# Design review: a minibinder against a DUF3168 domain-containing protein

The starting design was an 83-residue, three-helix minibinder that laid its first two helices against a DUF3168 domain-containing protein from Streptosporangiaceae. All structures and binding effects here were computed, and none is an experimental finding.

Target sequence: MRSLADADPIPAALDLLAGSTRLAAELGGPGRVGAQHVPPYPRLRVRPTPGGSDNLLTGEAHVLVKLEALDSTDAPVGEWQLRQILYVALEELATLPALPYDDGQVVITDVASASGGGPVPEADGRGRYIATAAIHCHA

Starting design: SPRDPRVMKAGFLRNFRRDIDWLRDIADNFEDAEEYKEFAREVHRKRAEQARRFFGDPEDLLEEMGRLLDALLEEYERRRRAR

Computed backbone of the complex, before any changes:
């Protein structure tokens, strides 16, 4: 049986998005994609979120991935630009099934978007836009 | 660049070869042979649709992917009947 523990698509998603010059242009520069909530802003945070479904028979994982476009508090770009950042990120993620994967990486078989909640400001007033994508992969 | 179409097509085919290896490895998990074959065909159908979307009408890629699926299913039937 293929192990579901080895079916983690987050590193591949992060590598793709962090290396995207198109996404960097929407964000205002490089170094603005990661798993952590850290400057510089605007920033895209990428993390797994509960609600995926996994197939124990096949070892195929269906991982829900939360994408958060986090605005600057000092110089906000606004909700429209945050939304644009997420659409570009989702378009980039859609190419994951076509990318080459080394033997030690997962194989991504599909990417589908799920409905996102849209604008969800943080408690300190920081603008934030959220989307969710479903990534299917096996080891 | 991973966005070069030739690099992307080669990577896509390599990903499908790994799908085939995966499908081979999980065959014994299925008690129903027709359920296994339908699952394998669905994996191939999804990948064929992706290939058309990513690369237009990539006849050579689609033909090779079809050959790989056919070989997998022929191997599966030979092994199943020999048991």
């Amino acid at each position: 049986m293929r192990s579901l523990a080895d079916a983690d698509p987050i590193p591949a998603a992060l590598d793709l998005l962090a290396g995207s010059t198109r996404l960097a242009a929407e964000l205002g520069g490089p170094g603005r994609v990661g798993a952590q909530h850290v400057p510089p802003y605007p920033r895209l945070r990428v993390r797994p979120t509960p609600g995926g479904s996994d197939n124990l028979l096949t070892g195929e994982a269906h991982v829900l991935v939360k994408l958060e476009a986090l605005d600057s508090t000092d110089a906000p770009v606004g909700e429209w630009q945050l939304r644009q950042i997420l659409y570009v990120a989702l378009e980039e993620l859609a190419t994951l099934p076509a990318l080459p994967y080394d033997d030690g990486q997962v194989v991504i078989t599909d990417v589908a978007s799920a409905s996102g909640g849209g604008p969800v400001p943080e408690a300190d007033g920081r603008g934030r836009y959220i989307a969710t994508a479903a990534i299917h992969c096996h080891a | 660049s991973p966005r070069d179409p030739r690099v992307m097509k080669a990577g896509f085919l390599r990903n499908f070869r790994r799908d085939i290896d995966w499908l081979r490895d999980i065959a014994d998990n299925f008690e129903d042979a027709e359920e296994y074959k339908e699952f394998a065909r669905e994996v191939h159908r999804k990948r064929a649709e992706q290939a058309r979307r990513f690369f237009g009408d990539p006849e050579d890629l689609l033909e090779e992917m079809g050959r790989l699926l056919d070989a997998l299913l022929e191997e599966y039937e030979r092994r199943r009947r020999a048991r």

Binder helix 1 ran from the target's P97–D103 loop, past target V107 and H138, to target R2, L57 and T58. Helix 2 reached the target's I108–D110 strand and its surface from A94 to A98. Each variant was built on the best design so far, called the parent, and compared with it. Residues below belong to the binder unless assigned to the target.

## 1. N15R and D19T

N15 hydrogen-bonded to the backbone of target P97, L99 and Y101, and D19 to target H138. Relative to the parent, the variant was predicted to bind better, and both swaps were kept.

R15 bonded to the backbone of target L96, P97 and L99 and lay against target P97, L99, Y101 and V107. T19 preserved the histidine bond. Arginine plausibly suited this loop because its tip can donate to several carbonyls while its long stem packs, though neither swap was tested alone.

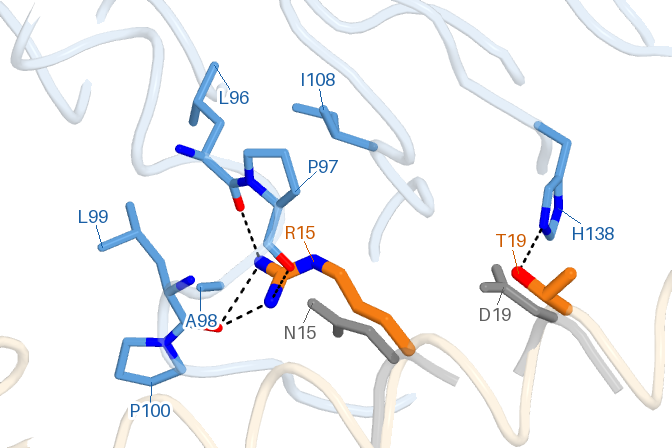
N15R and D19T beside target L96–P100 and H138, with old side chains gray, new ones orange and target residues blue. Only one of the repeated predictions is pictured each time, with dashes for its possible hydrogen bonds; only those that persist from model to model count as bonds in the text.

## 2. R15Y and F55K

R15 held the target loop's backbone, while F55 only grazed target A98. The swaps made predicted binding far weaker and were dropped.

The variant could not be placed reliably on the target. Tyrosine's single hydroxyl probably could not replace arginine's several donors, although K55 may have contributed.

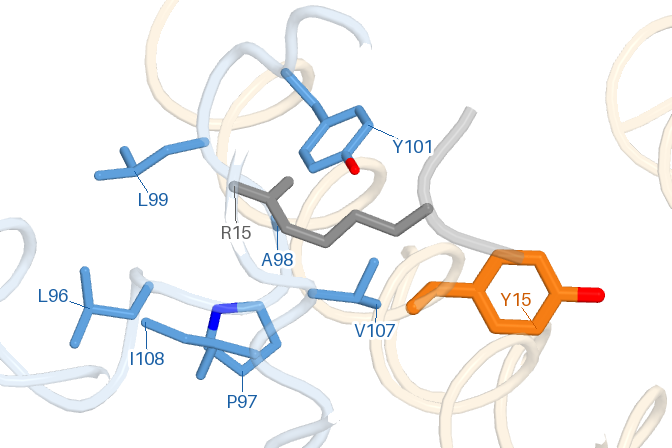
R15Y, laid onto the parent's pose, near target L96–L99, Y101 and V107.

## 3. R15W, I26Q and Q50M

R15 bonded to the target loop, I26 rested on target T58, and Q50 touched target P97 and bonded to target T109 and D110. The predicted change in binding was a large decrease, so the parent stayed.

No trustworthy pose emerged. A rigid indole seemed a poor match for a cluster of backbone carbonyls, but the three effects could not be separated.

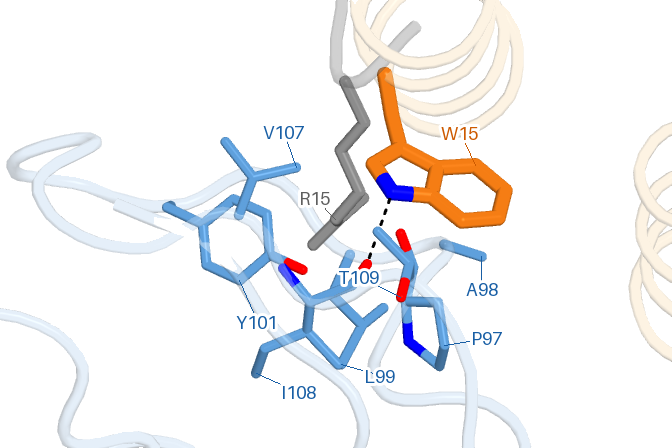
R15W near target P97, L99, Y101 and V107.

## 4. F12L and R47Y

F12 lay against target A98, and R47 against target T109. This variant was expected to bind far worse than the parent and was set aside.

L12 scarcely reached target A98, while Y47 still met target T109. Elsewhere, R18 lost its salt bridge to target D103 and Q50 its bond to target D110, suggesting that the disturbance spread beyond the swapped positions.

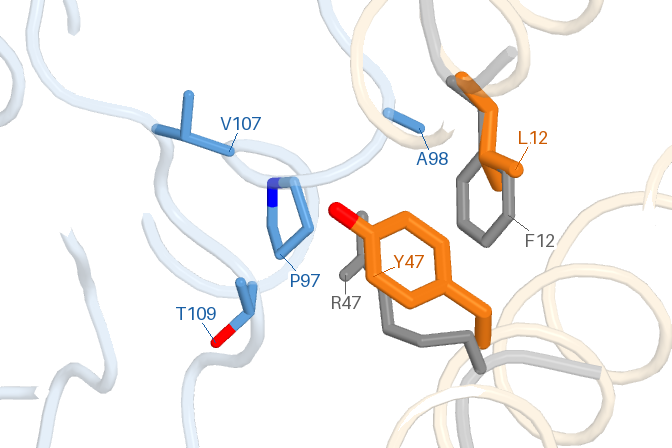
R47Y and F12L with target P97, A98, V107 and T109.

## 5. M8L, R14K and R15N

M8 touched target A98, R14 packed against and bonded to target Y101, and R15 gripped the target loop. The swaps made modelled binding weaker, and none was kept.

L8 made only glancing contact, and K14 formed a salt bridge with target D102. N15 bonded to the backbone of target L99 and Y101 but gave up target L96 and P97. Reduced coverage of the loop likely outweighed the new charge pair.

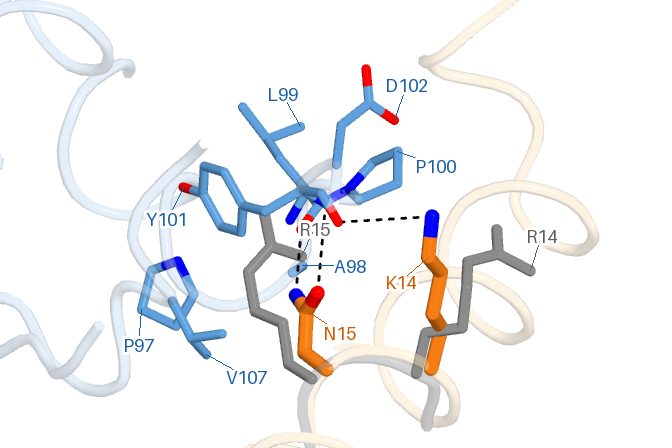
R15N and R14K along target P97–D102.

## 6. R18D and R47I

R18 lay across target Y101 and V107 and paired with target D103, while R47 touched target T109. Computed binding showed a large decrease, leaving the parent in place.

D18 made only a hydrogen bond to target Y101, and I47 still touched target T109. The likelier cost lay at position 18, where a short acid gave up packing and brought negative charge toward an acidic loop.

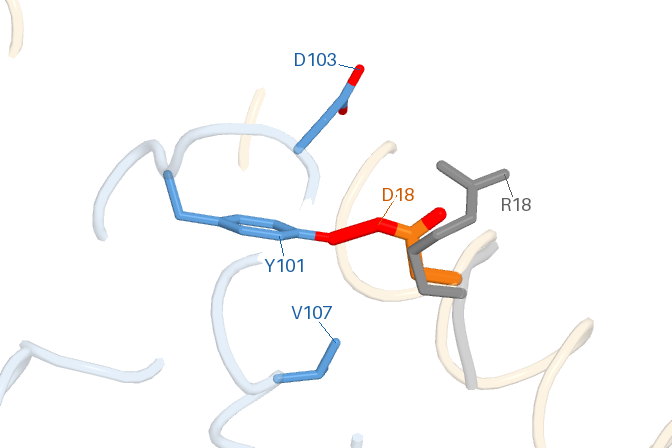
R18D with target Y101, D103 and V107.

## 7. R3N and F12I

R3 formed a salt bridge with target E92, and F12 covered target A98. Against the parent, this variant was predicted to bind better, and it became the new parent.

N3 had no lasting contact, I12 still covered target A98, and R53 gained a salt bridge to target D110. The old bridge and the aromatic ring were apparently dispensable, but the contacts did not clearly explain the gain.

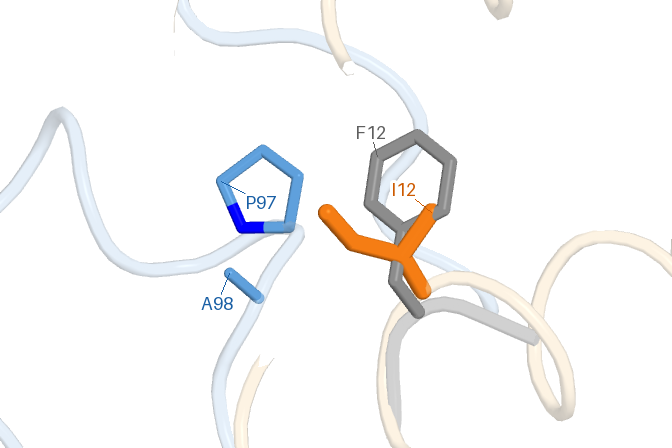
F12I beside target P97 and A98.

## 8. E49R, Q50L and A82R

Q50 touched target P97 and hydrogen-bonded to target T109 and D110, whereas E49 and A82 had no consistent target contact. The swaps made predicted binding stronger, and all three were carried forward.

L50 kept only the contact with target P97, and neither arginine engaged the target. Leucine may have suited the nonpolar proline ring, or the added positive charge may have complemented the site's acids from a distance.

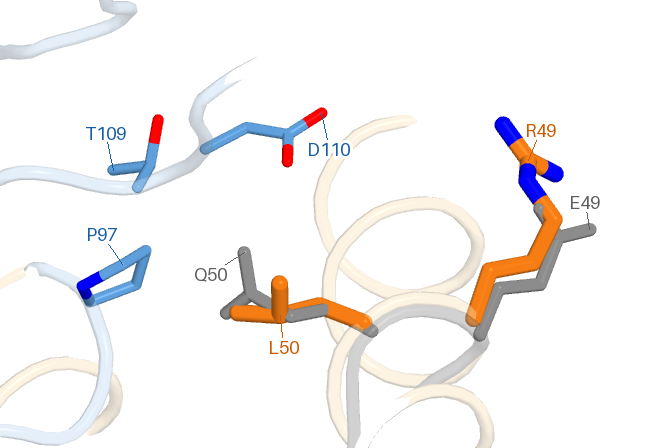
Q50L and E49R with target P97, T109 and D110.

## 9. D21S and F39Y

D21 brushed target R2, and F39 rested on target T58. There was essentially no change in predicted binding, so the parent was retained.

S21 remained marginal. Y39 kept the ring contact and added a hydrogen bond to target E60, which perhaps only repaid the cost of taking both groups out of water.

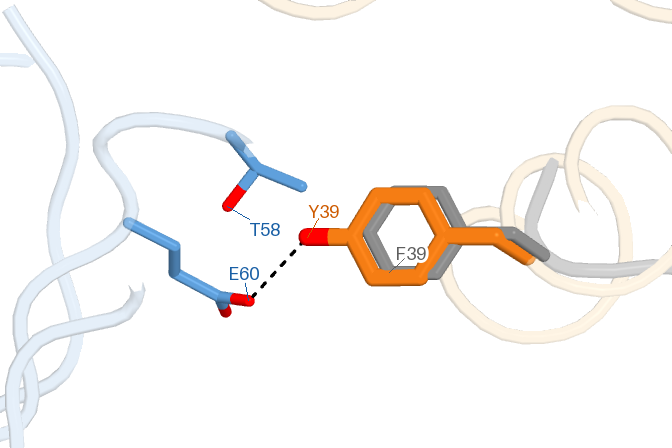
F39Y beside target T58 and E60.

## 10. R15I, I26V and F54Y

R15 bonded to the target loop, I26 touched target T58, and F54 covered target T95 and A98. Relative to the parent, the variant was predicted to bind far worse, and it was discarded.

V26 and Y54 kept their partners. I15 packed against target P100, Y101 and V107 without hydrogen bonding, and R14 lost target Y101. Nonpolar contact alone seemed insufficient at position 15.

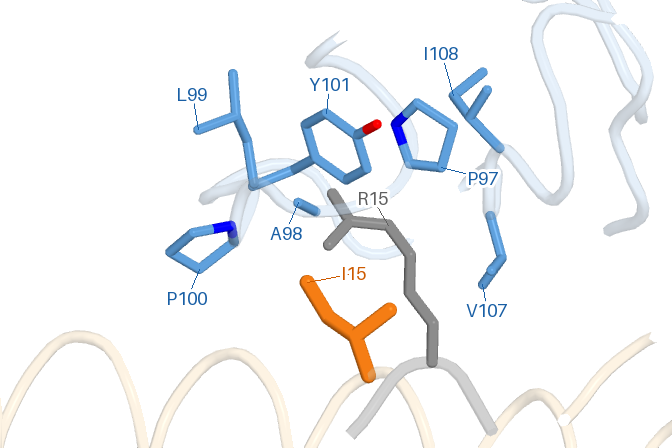
R15I near target P97–Y101 and V107.

## 11. G11A and D25P

G11 sat lightly against the target loop, and D25 formed a salt bridge with target R2. The pair made computed binding weaker and was not kept.

A11 added no firm contact, P25 merely grazed target M1, and R18 lost its bridge to target D103. Besides removing a charge pair, proline may have strained helix 1.

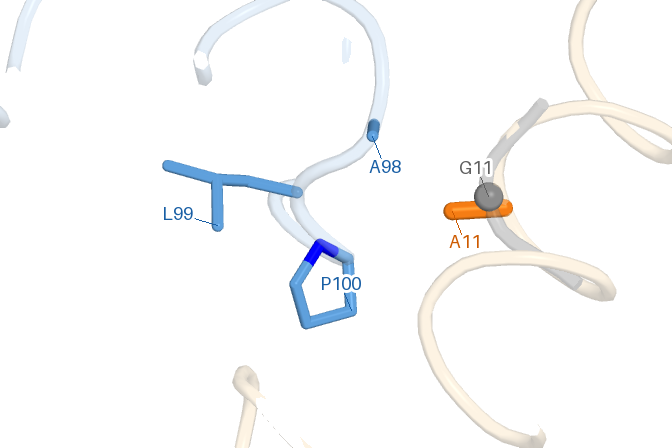
G11A next to target A98, L99 and P100.

## 12. D21N, L50A and R53V

D21 skimmed target R2, L50 touched target P97, and R53 paired with target D110. The predicted effect on binding was a large decrease, and the parent stood.

The binder shifted. A50 met target P97 and A98, V53 hardly reached target T95, N21 held nothing, and R14 let go of target Y101. Shortening two helix 2 side chains probably reseated the binder as well as removing the salt bridge.

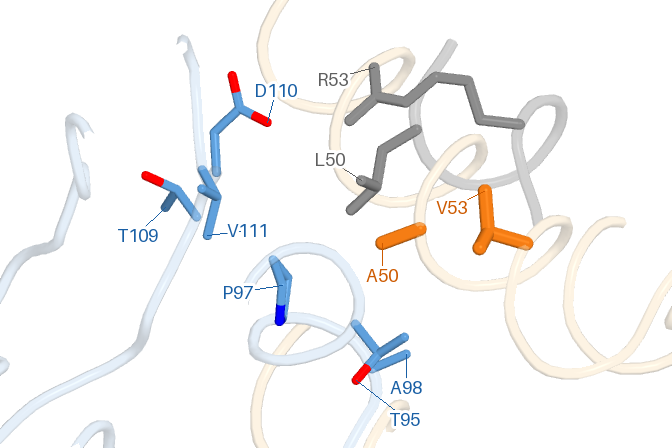
L50A and R53V with target T95, P97, A98 and D110.

## 13. R15E and R47Q

R15 bonded to the backbone of target L96, P97 and L99, and R47 leaned on target T109. This variant was expected to bind far worse than the parent and went no further.

Its placement was too uncertain to read contacts. Glutamate's carboxylate cannot donate hydrogen bonds, so it likely repelled the carbonyls that arginine had satisfied.

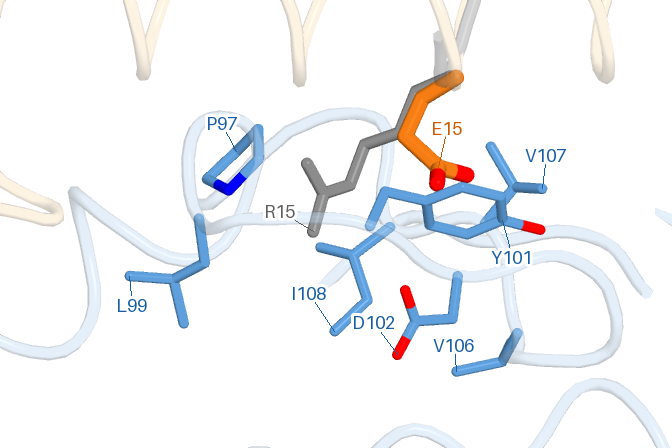
R15E, laid onto the parent's pose, near target P97, L99, Y101 and D102.

## 14. P2A and R15N

P2 just reached target P100, while R15 bonded to the backbone of target L96, P97 and L99. The swaps made expected binding weaker and were rejected.

A2 had no stable contact. N15 bonded to target P97 and L99 but lost the bond to target L96 and the proline packing. R18 traded its salt bridge for backbone bonds. As in variant 5, asparagine looked like a partial substitute, able to donate but shorter in reach.

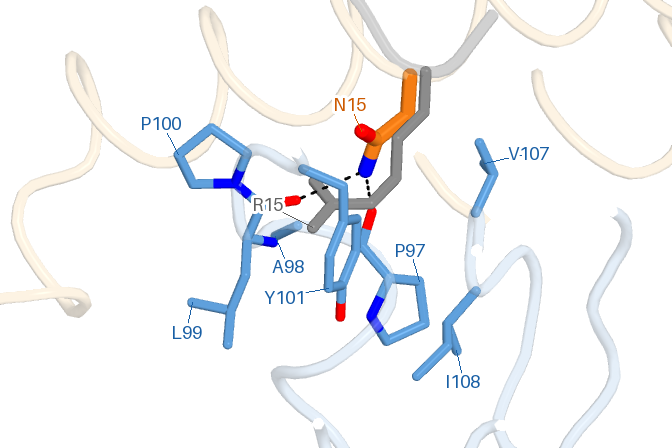
R15N beside target P97–Y101 and V107.

## 15. I12L and R18E

I12 touched target A98, and R18 engaged target Y101, V107 and D103. Modelled binding showed a large decrease, so neither swap was adopted.

L12 still touched target A98, but E18 retained only target V107. Charge reversal near target D103 was the likely cause, although leucine at position 12 had also accompanied the predicted drop in variant 4.

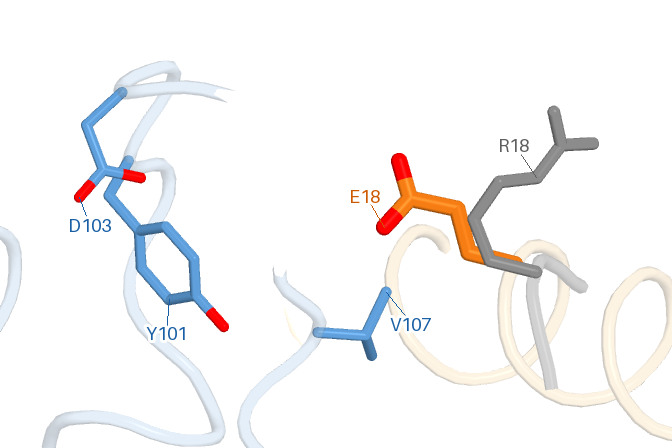
R18E with target Y101, D103 and V107.

## 16. I12A, R18L and F39L

I12 covered target A98, R18 packed against the target and bridged to its D103, and F39 lay on target T58. Compared with the parent, the variant was predicted to bind far worse and was dropped.

A12 lost contact, and L39 nearly did. L18 kept target Y101 and V107 without the salt bridge, and R53 lost target D110. Missing charge pairs and thinner packing could both have mattered.

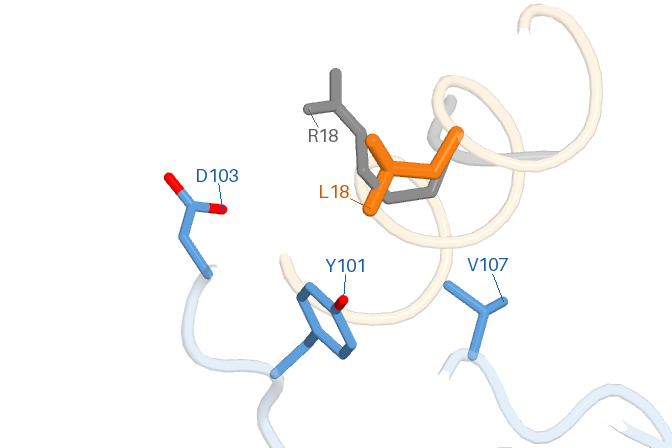
R18L beside target Y101, D103 and V107.

## 17. D25Y and R47Q

D25 paired with target R2, and R47 touched target T109. The swaps made predicted binding weaker, and the parent remained.

Y25 found no steady partner, while Q47 kept target T109 and bonded to its backbone. E35 and Y36 gained contacts around target L57, but W22 lost packing against target T58 and E60, and R18 lost its salt bridge. As in variant 11, removing D25 may have loosened helix 1's hold.

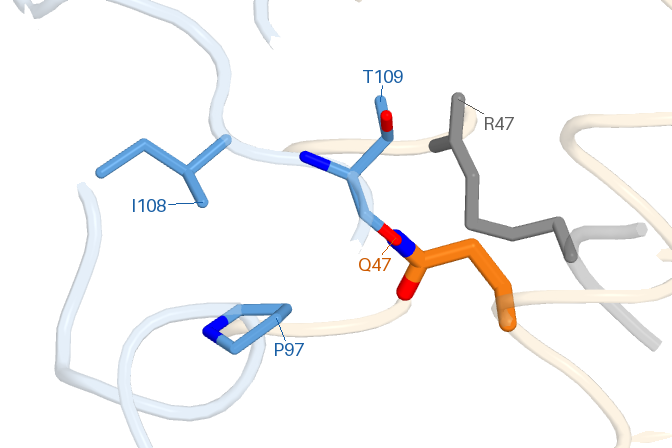
R47Q with target P97, I108 and T109.

## The resulting design

Variant 8 was the best overall, carrying R3N, F12I, N15R, D19T, E49R, Q50L and A82R. It was predicted to bind far better than the start, with a confidently modelled interface.

Final sequence: SPNDPRVMKAGILRRFRRTIDWLRDIADNFEDAEEYKEFAREVHRKRARLARRFFGDPEDLLEEMGRLLDALLEEYERRRRRR

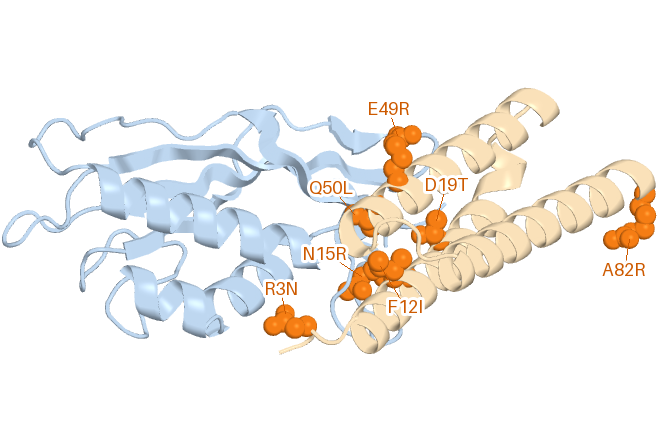
The final complex, with the target pale blue, the binder pale orange and side chains that differ from the start as orange spheres.

## What the predictions favored

The predictions favored long, positively charged hydrogen-bond donors facing the target's L96–D103 stretch: R15 for the backbone, with R14 and R18 lying on target Y101 and pairing with target D103. Nonpolar M8, I12, L50 and F54 covered the patch around target P97 and A98. An acid at position 25 met target R2, and a base at 53 met target D110. A small polar T19 bonded to target H138, while bulky W22, I26 and F39 surrounded target T58, though W22 was never varied. Position 39 appeared to accept tyrosine too.

The predictions disfavored every variant that replaced R15, R18, D25 or R47. The main things to avoid were aromatic, aliphatic or acidic residues at 15, acids at 18, and shortening 50 and 53 together. Because swaps always came in groups, these preferences remained inferences.